The starting design is a nanobody modelled against the 24 kDa subunit of NADH dehydrogenase (ubiquinone) from Halanaerobium.

Target sequence: MVKVQICVGSHCSLVGALNILETLENLKEDYPEQIKIERVKCMDRCGDIKNAPVVKVDDELLTSAQNQVVISKVMERVE

Starting design: QWQLVESGGGLVQAGGSLRLSCTASGFTFSTYIMGWYRQTAGNEREWVAFIFPRGATLYADSVKGRFTISRDNAKNTVYLQMNSLKPEDTAVYYCAASKTHKSLFDTGYVDYWGQGTPVTVSS

A model of the two together, with the target as the first chain:
Amino acid sequence: MVKVQICVGSHCSLVGALNILETLENLKEDYPEQIKIERVKCMDRCGDIKNAPVVKVDDELLTSAQNQVVISKVMERVE
Amino acid sequence: QWQLVESGGGLVQAGGSLRLSCTASGFTFSTYIMGWYRQTAGNEREWVAFIFPRGATLYADSVKGRFTISRDNAKNTVYLQMNSLKPEDTAVYYCAASKTHKSLFDTGYVDYWGQGTPVTVSS
Repeated sequence: MVKVQICVGSHCSLVGALNILETLENLKEDYPEQIKIERVKCMDRCGDIKNAPVVKVDDELLTSAQNQVVISKVMERVE
Repeated sequence: QWQLVESGGGLVQAGGSLRLSCTASGFTFSTYIMGWYRQTAGNEREWVAFIFPRGATLYADSVKGRFTISRDNAKNTVYLQMNSLKPEDTAVYYCAASKTHKSLFDTGYVDYWGQGTPVTVSS
């Protein structure tokens, strides 16, 4: 079970968090028992737009997260 | 014997659209990650789009919003709908099948390649 926490606060949503969330939700359809997605408002980096979007994959915190990087981190743990 | 057969390439004006198809045989298509790569003369193949077995998709930044990858597991076929084409999209497009997402970063992880279908976008 890979736990993915994605910040959907105002800052992160403006800079691509919603696109990452959509991709993760679609990926979960391929791996429904192996991926858990949690939407959060803040992950210790709230208020600093330079860190947005913030995603945590298990214990690994990703700042300025890009869609491909997030998916790669998840797939390393699923494959 | 495995096979990937691409079709749908050709000449199109900038701003136009093409739909590429790739039909697979000789392996269990529904369990493979399918993808499209493209190659210009003198360069290595670059990743364009991926589709996971049950429909999750990833796109290169240069094509996001213009290209759509899709698959039909009943027909063993993967598609690339290419809209708003630019001269920079001119390349040979290759269908690819892989069991691992690592093919995103290293084409050595691609299990099966198609022969390629040329796409030319004129200005």

All structures and binding outcomes here are predicted, not measured. Numbering is sequential along each chain rather than by an antibody scheme.

The binder sits against a mostly helical surface. Its CDR2 backbone hydrogen-bonds to target Asp30, while Phe52 and Leu58 of that loop cover hydrophobic side chains. CDR3 reaches target Ser72, Met75, Glu76 and Glu79, and framework Trp47 rests on target Gln68.

## Variant 1

Binder Leu58 touches target Ile71, while binder Tyr59 has no steady partner. Is a gain, a loss or no change predicted from glutamine in place of both?

A loss. No reliable pose emerges, possibly because polar glutamine suits the target's isoleucine less than leucine does.

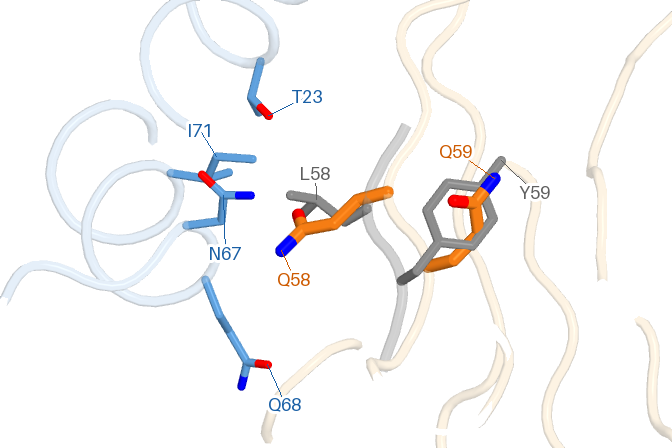
Glutamines at 58 and 59 near target Gln68 and Ile71, with old side chains gray, new ones orange and target residues blue. These views use one predicted model apiece and draw its polar contacts as dashes; the text goes by what most predictions agree on, which may be fewer bonds.

## Variant 2

Binder Arg54 contacts target Asp30, and binder Phe105 rests on target Ser72. Would binding be better or worse with glutamine in place of Arg54 and histidine in place of Phe105?

Worse, the prediction suggests, and the binder's placement is uncertain. Losing either positive charge near aspartate or hydrophobic surface could be responsible.

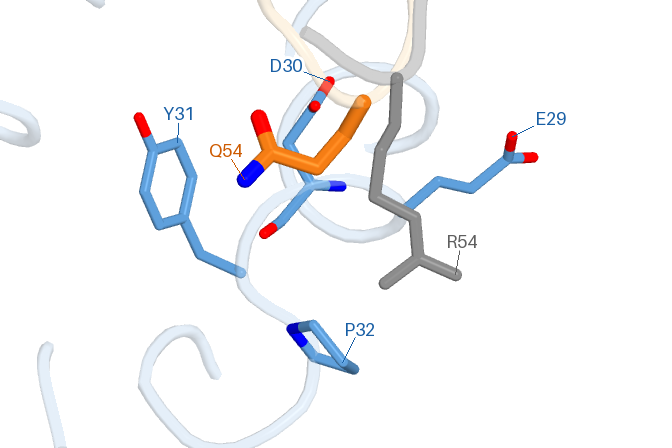
Glutamine at 54, overlaid on the earlier pose near target Glu29 and Asp30.

## Variant 3

Hypothetically, would arginine in place of Ala56, tryptophan in place of Leu58, aspartate in place of Thr100 and asparagine in place of Phe105 help or hurt? On the target, the alanine touches Asn26, Leu27 and Asp30, the leucine Ile71, the threonine Glu79 and the phenylalanine Ser72.

They are predicted to hurt, leaving no convincing pose. Crowding in CDR2 or repulsion from target Glu79 may contribute.

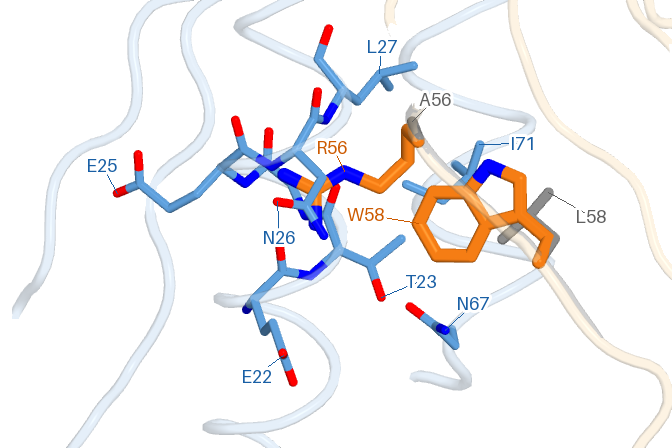
Arginine at 56 and tryptophan at 58, overlaid near target Asn26, Leu27 and Ile71.

## Variant 4

Binder Phe52 covers target Leu27 and Met75, while binder His101 meets target Ser72, Met75, Glu76 and Glu79. How do glutamine in place of Phe52 and tryptophan in place of His101 affect the thermodynamic favorability of binding?

Predicted favorability goes down. The pose is unresolved, but the swaps plausibly cost hydrophobic packing and histidine's hydrogen bonding to target Glu79.

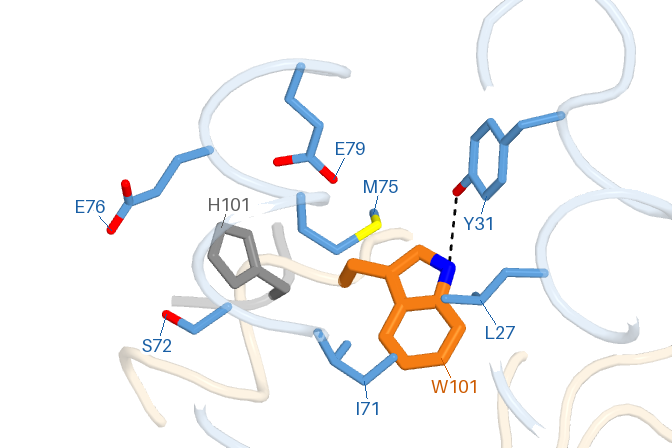
Tryptophan at 101 near target Met75, Glu76 and Glu79.

## Variant 5

Binder Ala56 lies against target Asn26 and Leu27, its backbone bonding to target Asp30; binder Tyr109 has no steady contact. How would you characterize binding with glycine in place of Ala56 and arginine in place of Tyr109?

Predicted binding is greatly improved, making this the best design so far. Glycine keeps the backbone bond, and the pose shifts: binder Phe52 gains target Asp30 and Tyr31, and binder Leu58 gains target Leu27, though some bonds to target Glu79 disappear. Removing a methyl group may let CDR2 resettle, or arginine may complement the acidic surface from a distance.

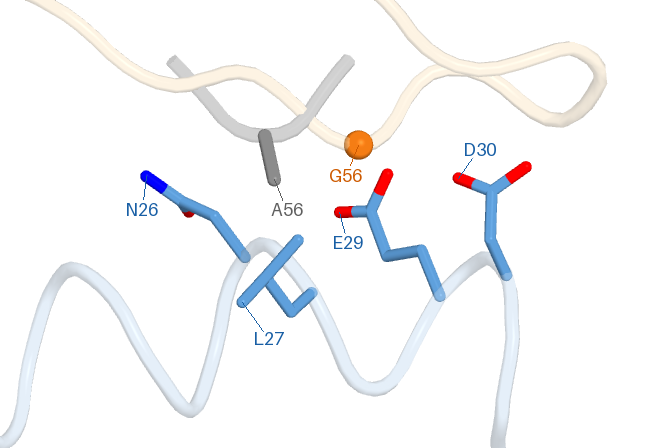
Glycine at 56 near target Asn26, Leu27 and Asp30.

## Variant 6

Binder Leu58 now spans target Leu27 and Ile71, and the backbone of binder Ser103 bonds to target Glu76. Does alanine in place of each bring a gain, a loss or no change?

A large predicted loss. Binder Ala58 only grazes target Thr23 and Ile71, and binder Ala103 loses its partner. New contacts with target Asn19 and Asn67 apparently cannot compensate; alanine may be too short to cover the hydrophobic patch.

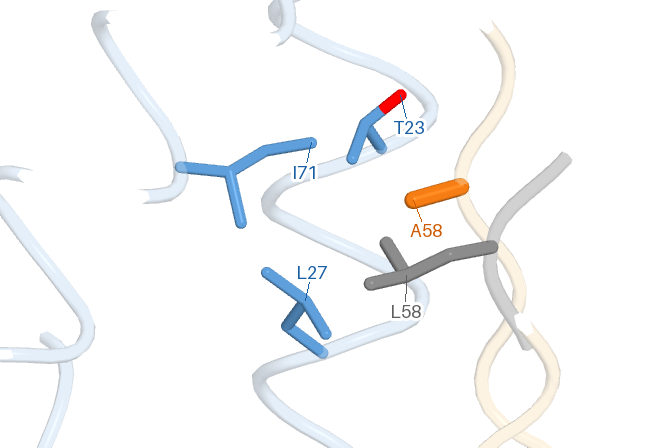
Alanine at 58 near target Thr23, Leu27 and Ile71.

## Variant 7

Binder Pro53 brushes target Asp30, and binder Leu104 skims target Ile71 and Met75. Would binding be better or worse with leucine in place of Pro53 and aspartate in place of Leu104?

Far worse, by prediction, with no dependable pose. Proline may shape its loop, and aspartate may be costly beside hydrophobic residues.

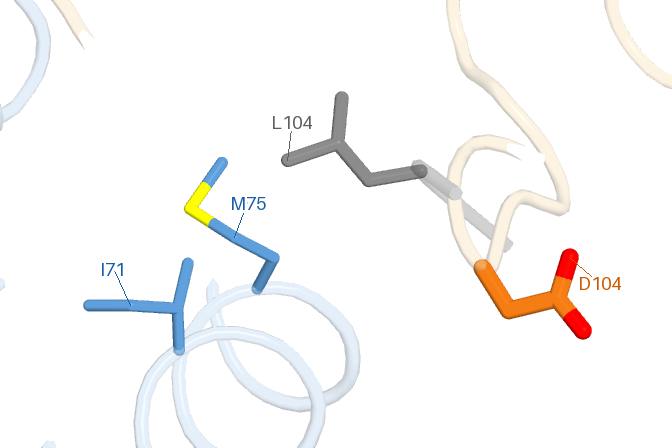
Aspartate at 104, overlaid near target Ile71 and Met75.

## Variant 8

Would tryptophan in place of Arg54, arginine in place of Gly56, phenylalanine in place of Leu58 and tyrosine in place of Leu104 make a worse binder or a better one? The first two positions contact target Asp30, the third touches target Leu27 and Ile71, and the fourth grazes target Ile71 and Met75.

A far worse one is predicted, and it cannot be placed reliably. Every swap adds bulk, which suggests crowding.

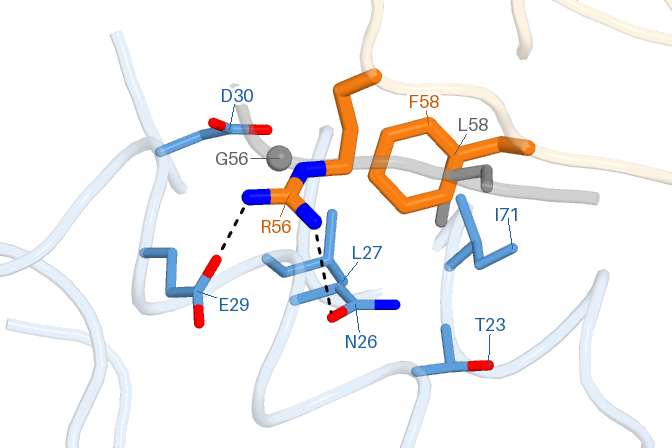
Phenylalanine at 58 and arginine at 56 near target Leu27, Asp30 and Ile71.

## Variant 9

Target Asp30 lightly touches binder Pro53 and hydrogen-bonds to the backbone of binder Arg54. How does the favorability of binding respond to alanine in place of Pro53 and isoleucine in place of Arg54?

Computed favorability falls sharply, and no clear pose remains. Losing proline's rigidity or adding a branched side chain might disturb the turn around the aspartate.

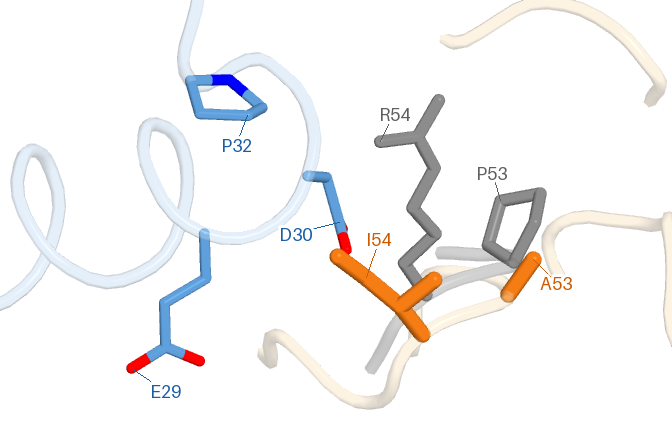
Alanine at 53 and isoleucine at 54 near target Glu29 and Asp30.

## Variant 10

Binder Arg54 lies against target Asp30, and binder Lys102 bonds to the target backbone at Glu76 and Val78. What becomes of binding with asparagine in place of Arg54 and tyrosine in place of Lys102?

Modelled binding is severely impaired, with the docking uncertain. Both swaps remove positive charge near acidic residues, a plausible cause.

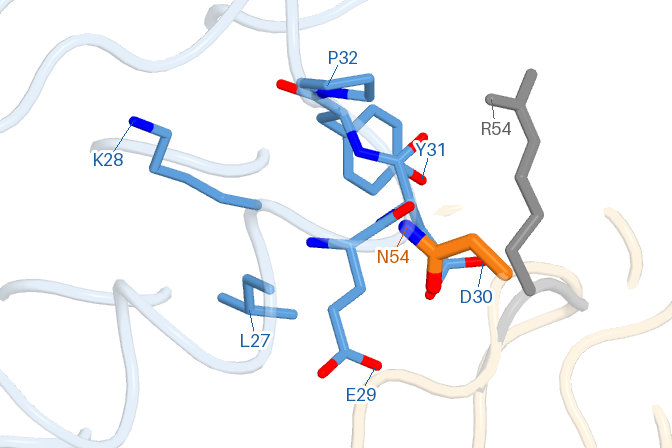
Asparagine at 54, overlaid near target Glu29, Asp30 and Tyr31.

## Variant 11

Binder Phe52 nestles among target Leu27, Asp30, Tyr31 and Met75, and binder Phe105 against target Gln68, Ile71 and Ser72. Gain, loss or no change from lysine in place of Phe52 and glutamine in place of Phe105?

A large predicted loss. No trustworthy pose appears, probably because flexible polar chains replace the rings' broad hydrophobic surfaces poorly.

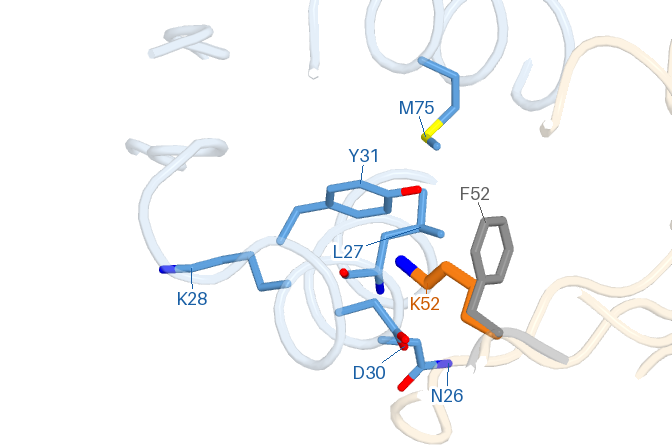
Lysine at 52, overlaid near target Leu27, Tyr31 and Met75.

## Variant 12

Binder Thr57 just reaches target Asn26, while binder Phe105 covers target Gln68, Ile71 and Ser72. Would binding be better or worse with aspartate in place of Thr57 and glycine in place of Phe105?

Much worse, according to a prediction that leaves the pose unsettled. Glycine removes the ring's packing surface, and the acidic target may repel aspartate.

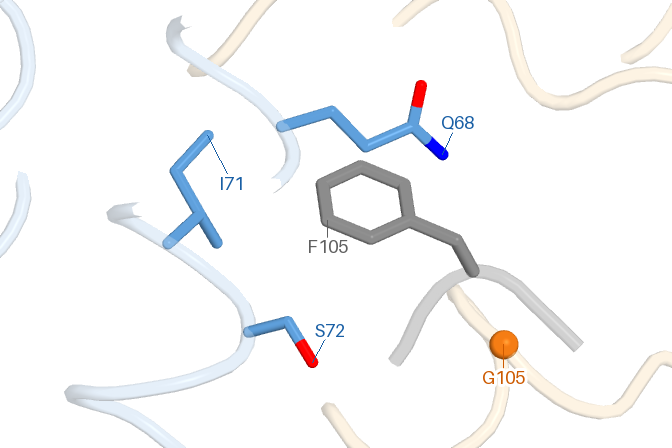
Glycine at 105 near target Gln68, Ile71 and Ser72.

## Variant 13

Binder Phe52 contacts target Leu27, Asp30, Tyr31 and Met75, and binder Gly56 bonds to that aspartate. Hypothetically, would lysine in place of Phe52 and arginine in place of Gly56 weaken binding or strengthen it?

They are expected to weaken it greatly, and no credible pose results. Even beside an acid, positive charge seemingly cannot offset a lost ring or a crowded turn.

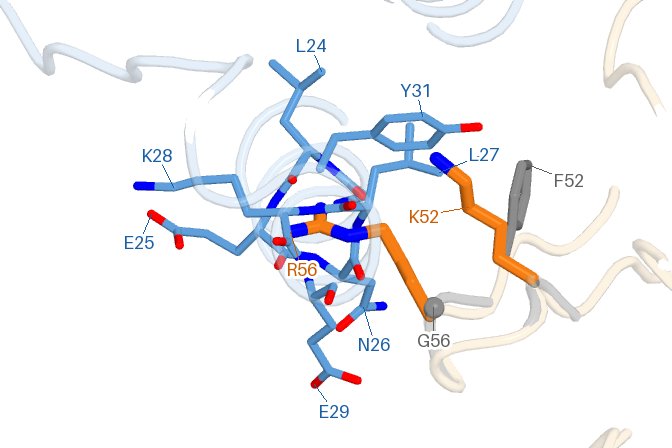
Lysine at 52 and arginine at 56, overlaid near target Asn26, Leu27 and Tyr31.

## Variant 14

Binder Ser98 has no steady partner, while the backbone of binder Ser103 bonds to target Glu76. How is the favorability of binding affected by arginine in place of Ser98 and glycine in place of Ser103?

Predicted favorability goes up, and this becomes the best design so far. Glycine keeps the bond, and arginine makes no lasting contact. Binder Lys102 gains packing against target Glu76, while binder His101 loses its bond to target Tyr31 and packing against target Glu79. These contacts do not clearly explain the gain; flexibility or added charge might.

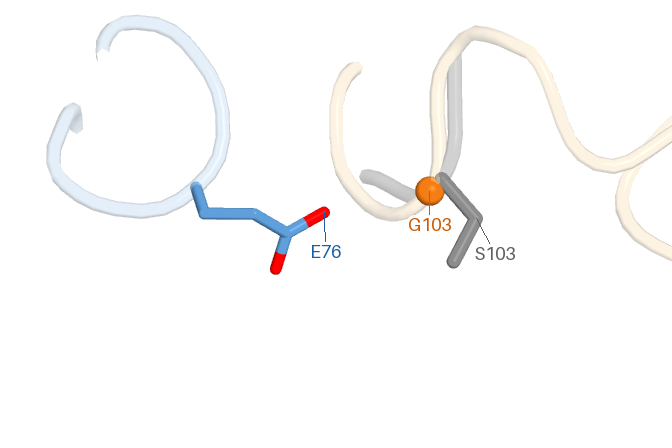
Glycine at 103 near target Glu76.

## Variant 15

How would you characterize binding with asparagine in place of Thr31, serine in place of Gly56, arginine in place of Lys102 and lysine in place of Gly103? The threonine has no steady contact, the glycines bond to target Asp30 and Glu76 respectively, and the existing lysine bonds to the target backbone at Glu76 and Val78.

Predicted binding improves, and all four swaps carry forward. Binder Ser56 adds hydrogen bonds to target Asn26 and Asp30 and rests on target Leu27. Binder Arg102 also bonds to the backbone of target Met75, binder Lys103 keeps the backbone bond, and binder Asn31 stays unengaged. Serine's small hydroxyl and arginine's multiple hydrogen-bond donors probably help, though neither is tested alone.

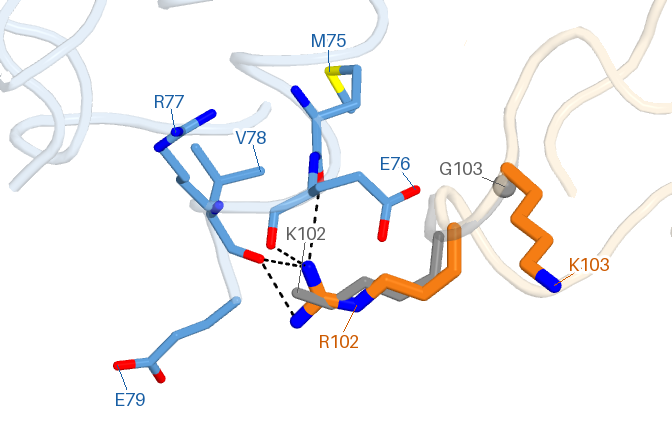
Arginine at 102 and lysine at 103 near target Met75, Glu76 and Val78.

## Variant 16

Binder Ser56 engages target Asn26, Leu27 and Asp30, and binder Phe105 lies on target Gln68 and Ile71. Do threonine in place of Ser56 and isoleucine in place of Phe105 bring a gain, a loss or no change?

A large computed loss. Threonine keeps only some bonding to target Asp30, which also loses packing with binder Phe52 and its bond to binder Arg54. Isoleucine touches target Gln68 and Val69, leaving target Ile71. Branching near the backbone may fit poorly at either position.

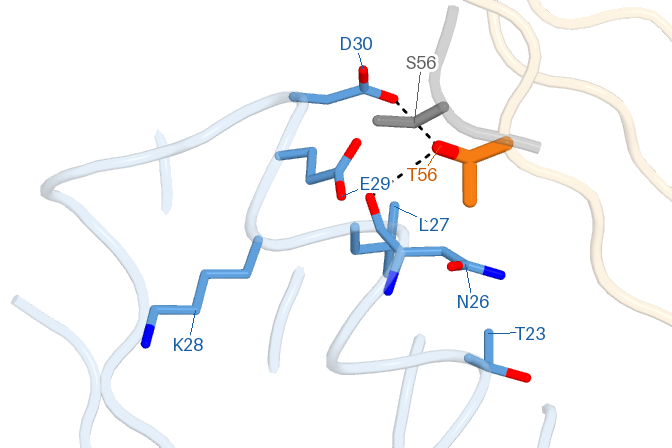
Threonine at 56 near target Asn26, Leu27 and Asp30.

## Variant 17

Would binding be better or worse with threonine in place of Ser56, asparagine in place of Leu58, histidine in place of Arg102 and tyrosine in place of Phe105? On the target, the serine contacts Asn26, Leu27 and Asp30, the leucine Leu27, the arginine Met75, Glu76 and Val78, and the phenylalanine Gln68 and Ile71.

Far worse, as modelled, without a dependable pose. Added polarity may spoil hydrophobic packing, and histidine lacks arginine's reach.

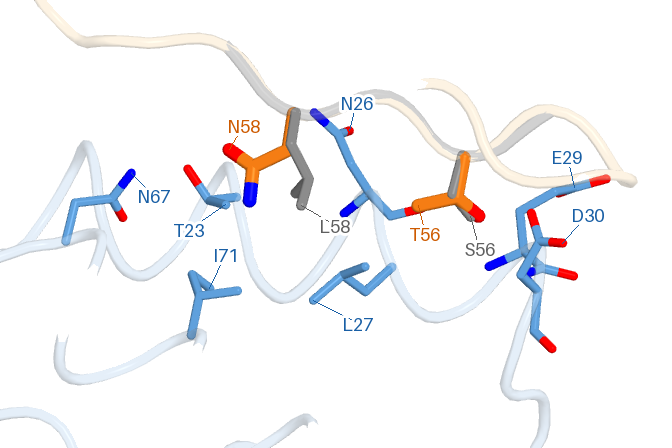
Threonine at 56 and asparagine at 58, overlaid near target Leu27 and Asp30.

## Variant 18

Binder Ser56 bonds to target Asn26 and Asp30, while binder His101 sits among target Tyr31, Met75, Val78 and Glu79. Would proline in place of Ser56 and tyrosine in place of His101 make a worse binder or a better one?

A far worse one is predicted, its placement unclear. Proline has no backbone hydrogen to donate, and tyrosine may be too large to reproduce histidine's bonds.

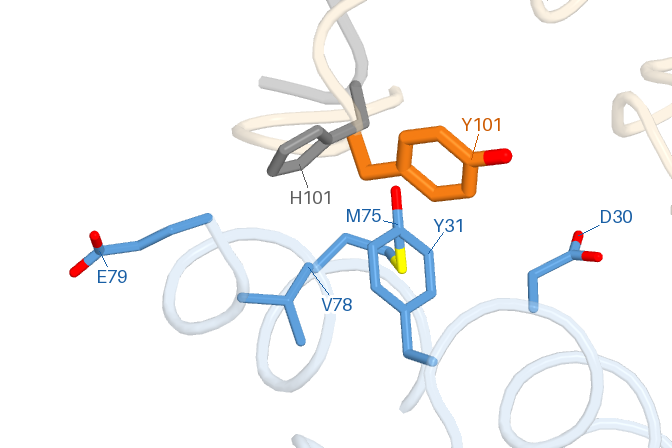
Tyrosine at 101 near target Tyr31, Met75 and Val78.

## What the target wants

The best design overall is variant 15, predicted to bind far better than the start.

Final design: QWQLVESGGGLVQAGGSLRLSCTASGFTFSNYIMGWYRQTAGNEREWVAFIFPRGSTLYADSVKGRFTISRDNAKNTVYLQMNSLKPEDTAVYYCAARKTHRKLFDTGRVDYWGQGTPVTVSS

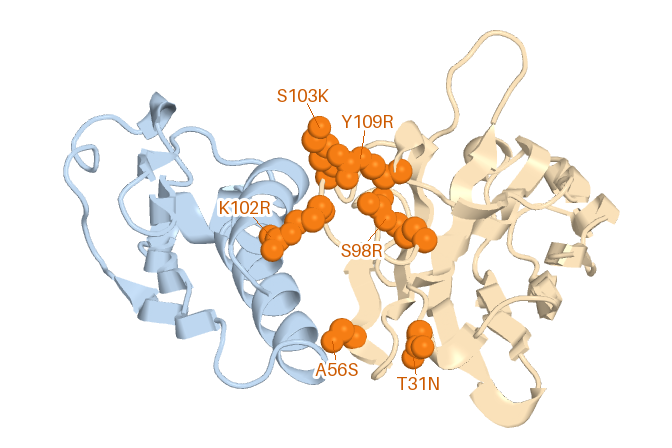
The final complex, with the target pale blue, the binder pale orange and side chains that differ from the start as orange spheres.

The predictions favor hydrophobic side chains at binder Phe52, Leu58 and Phe105, together covering target Leu27, Tyr31, Ile71 and Met75. They also favor a CDR2 turn whose backbone bonds to target Asp30, with arginine at 54 and a small, unbranched residue at 56, serine in the best design. In CDR3, His101 and Arg102 hydrogen-bond to the backbone near the target's end, while the backbone at binder position 103 holds target Glu76. Framework Trp47 and Lys64 add contacts at the edges.

Every predicted gain includes added positive charge, though never at the expense of the hydrophobic contacts. The predictions disfavor variants with polar or tiny residues at binder positions 52, 58 and 105, bulk, branching or proline at 56, larger rings at 101, or lost charge at 54 and 102. Because the swaps always come in groups, each of these preferences remains an inference.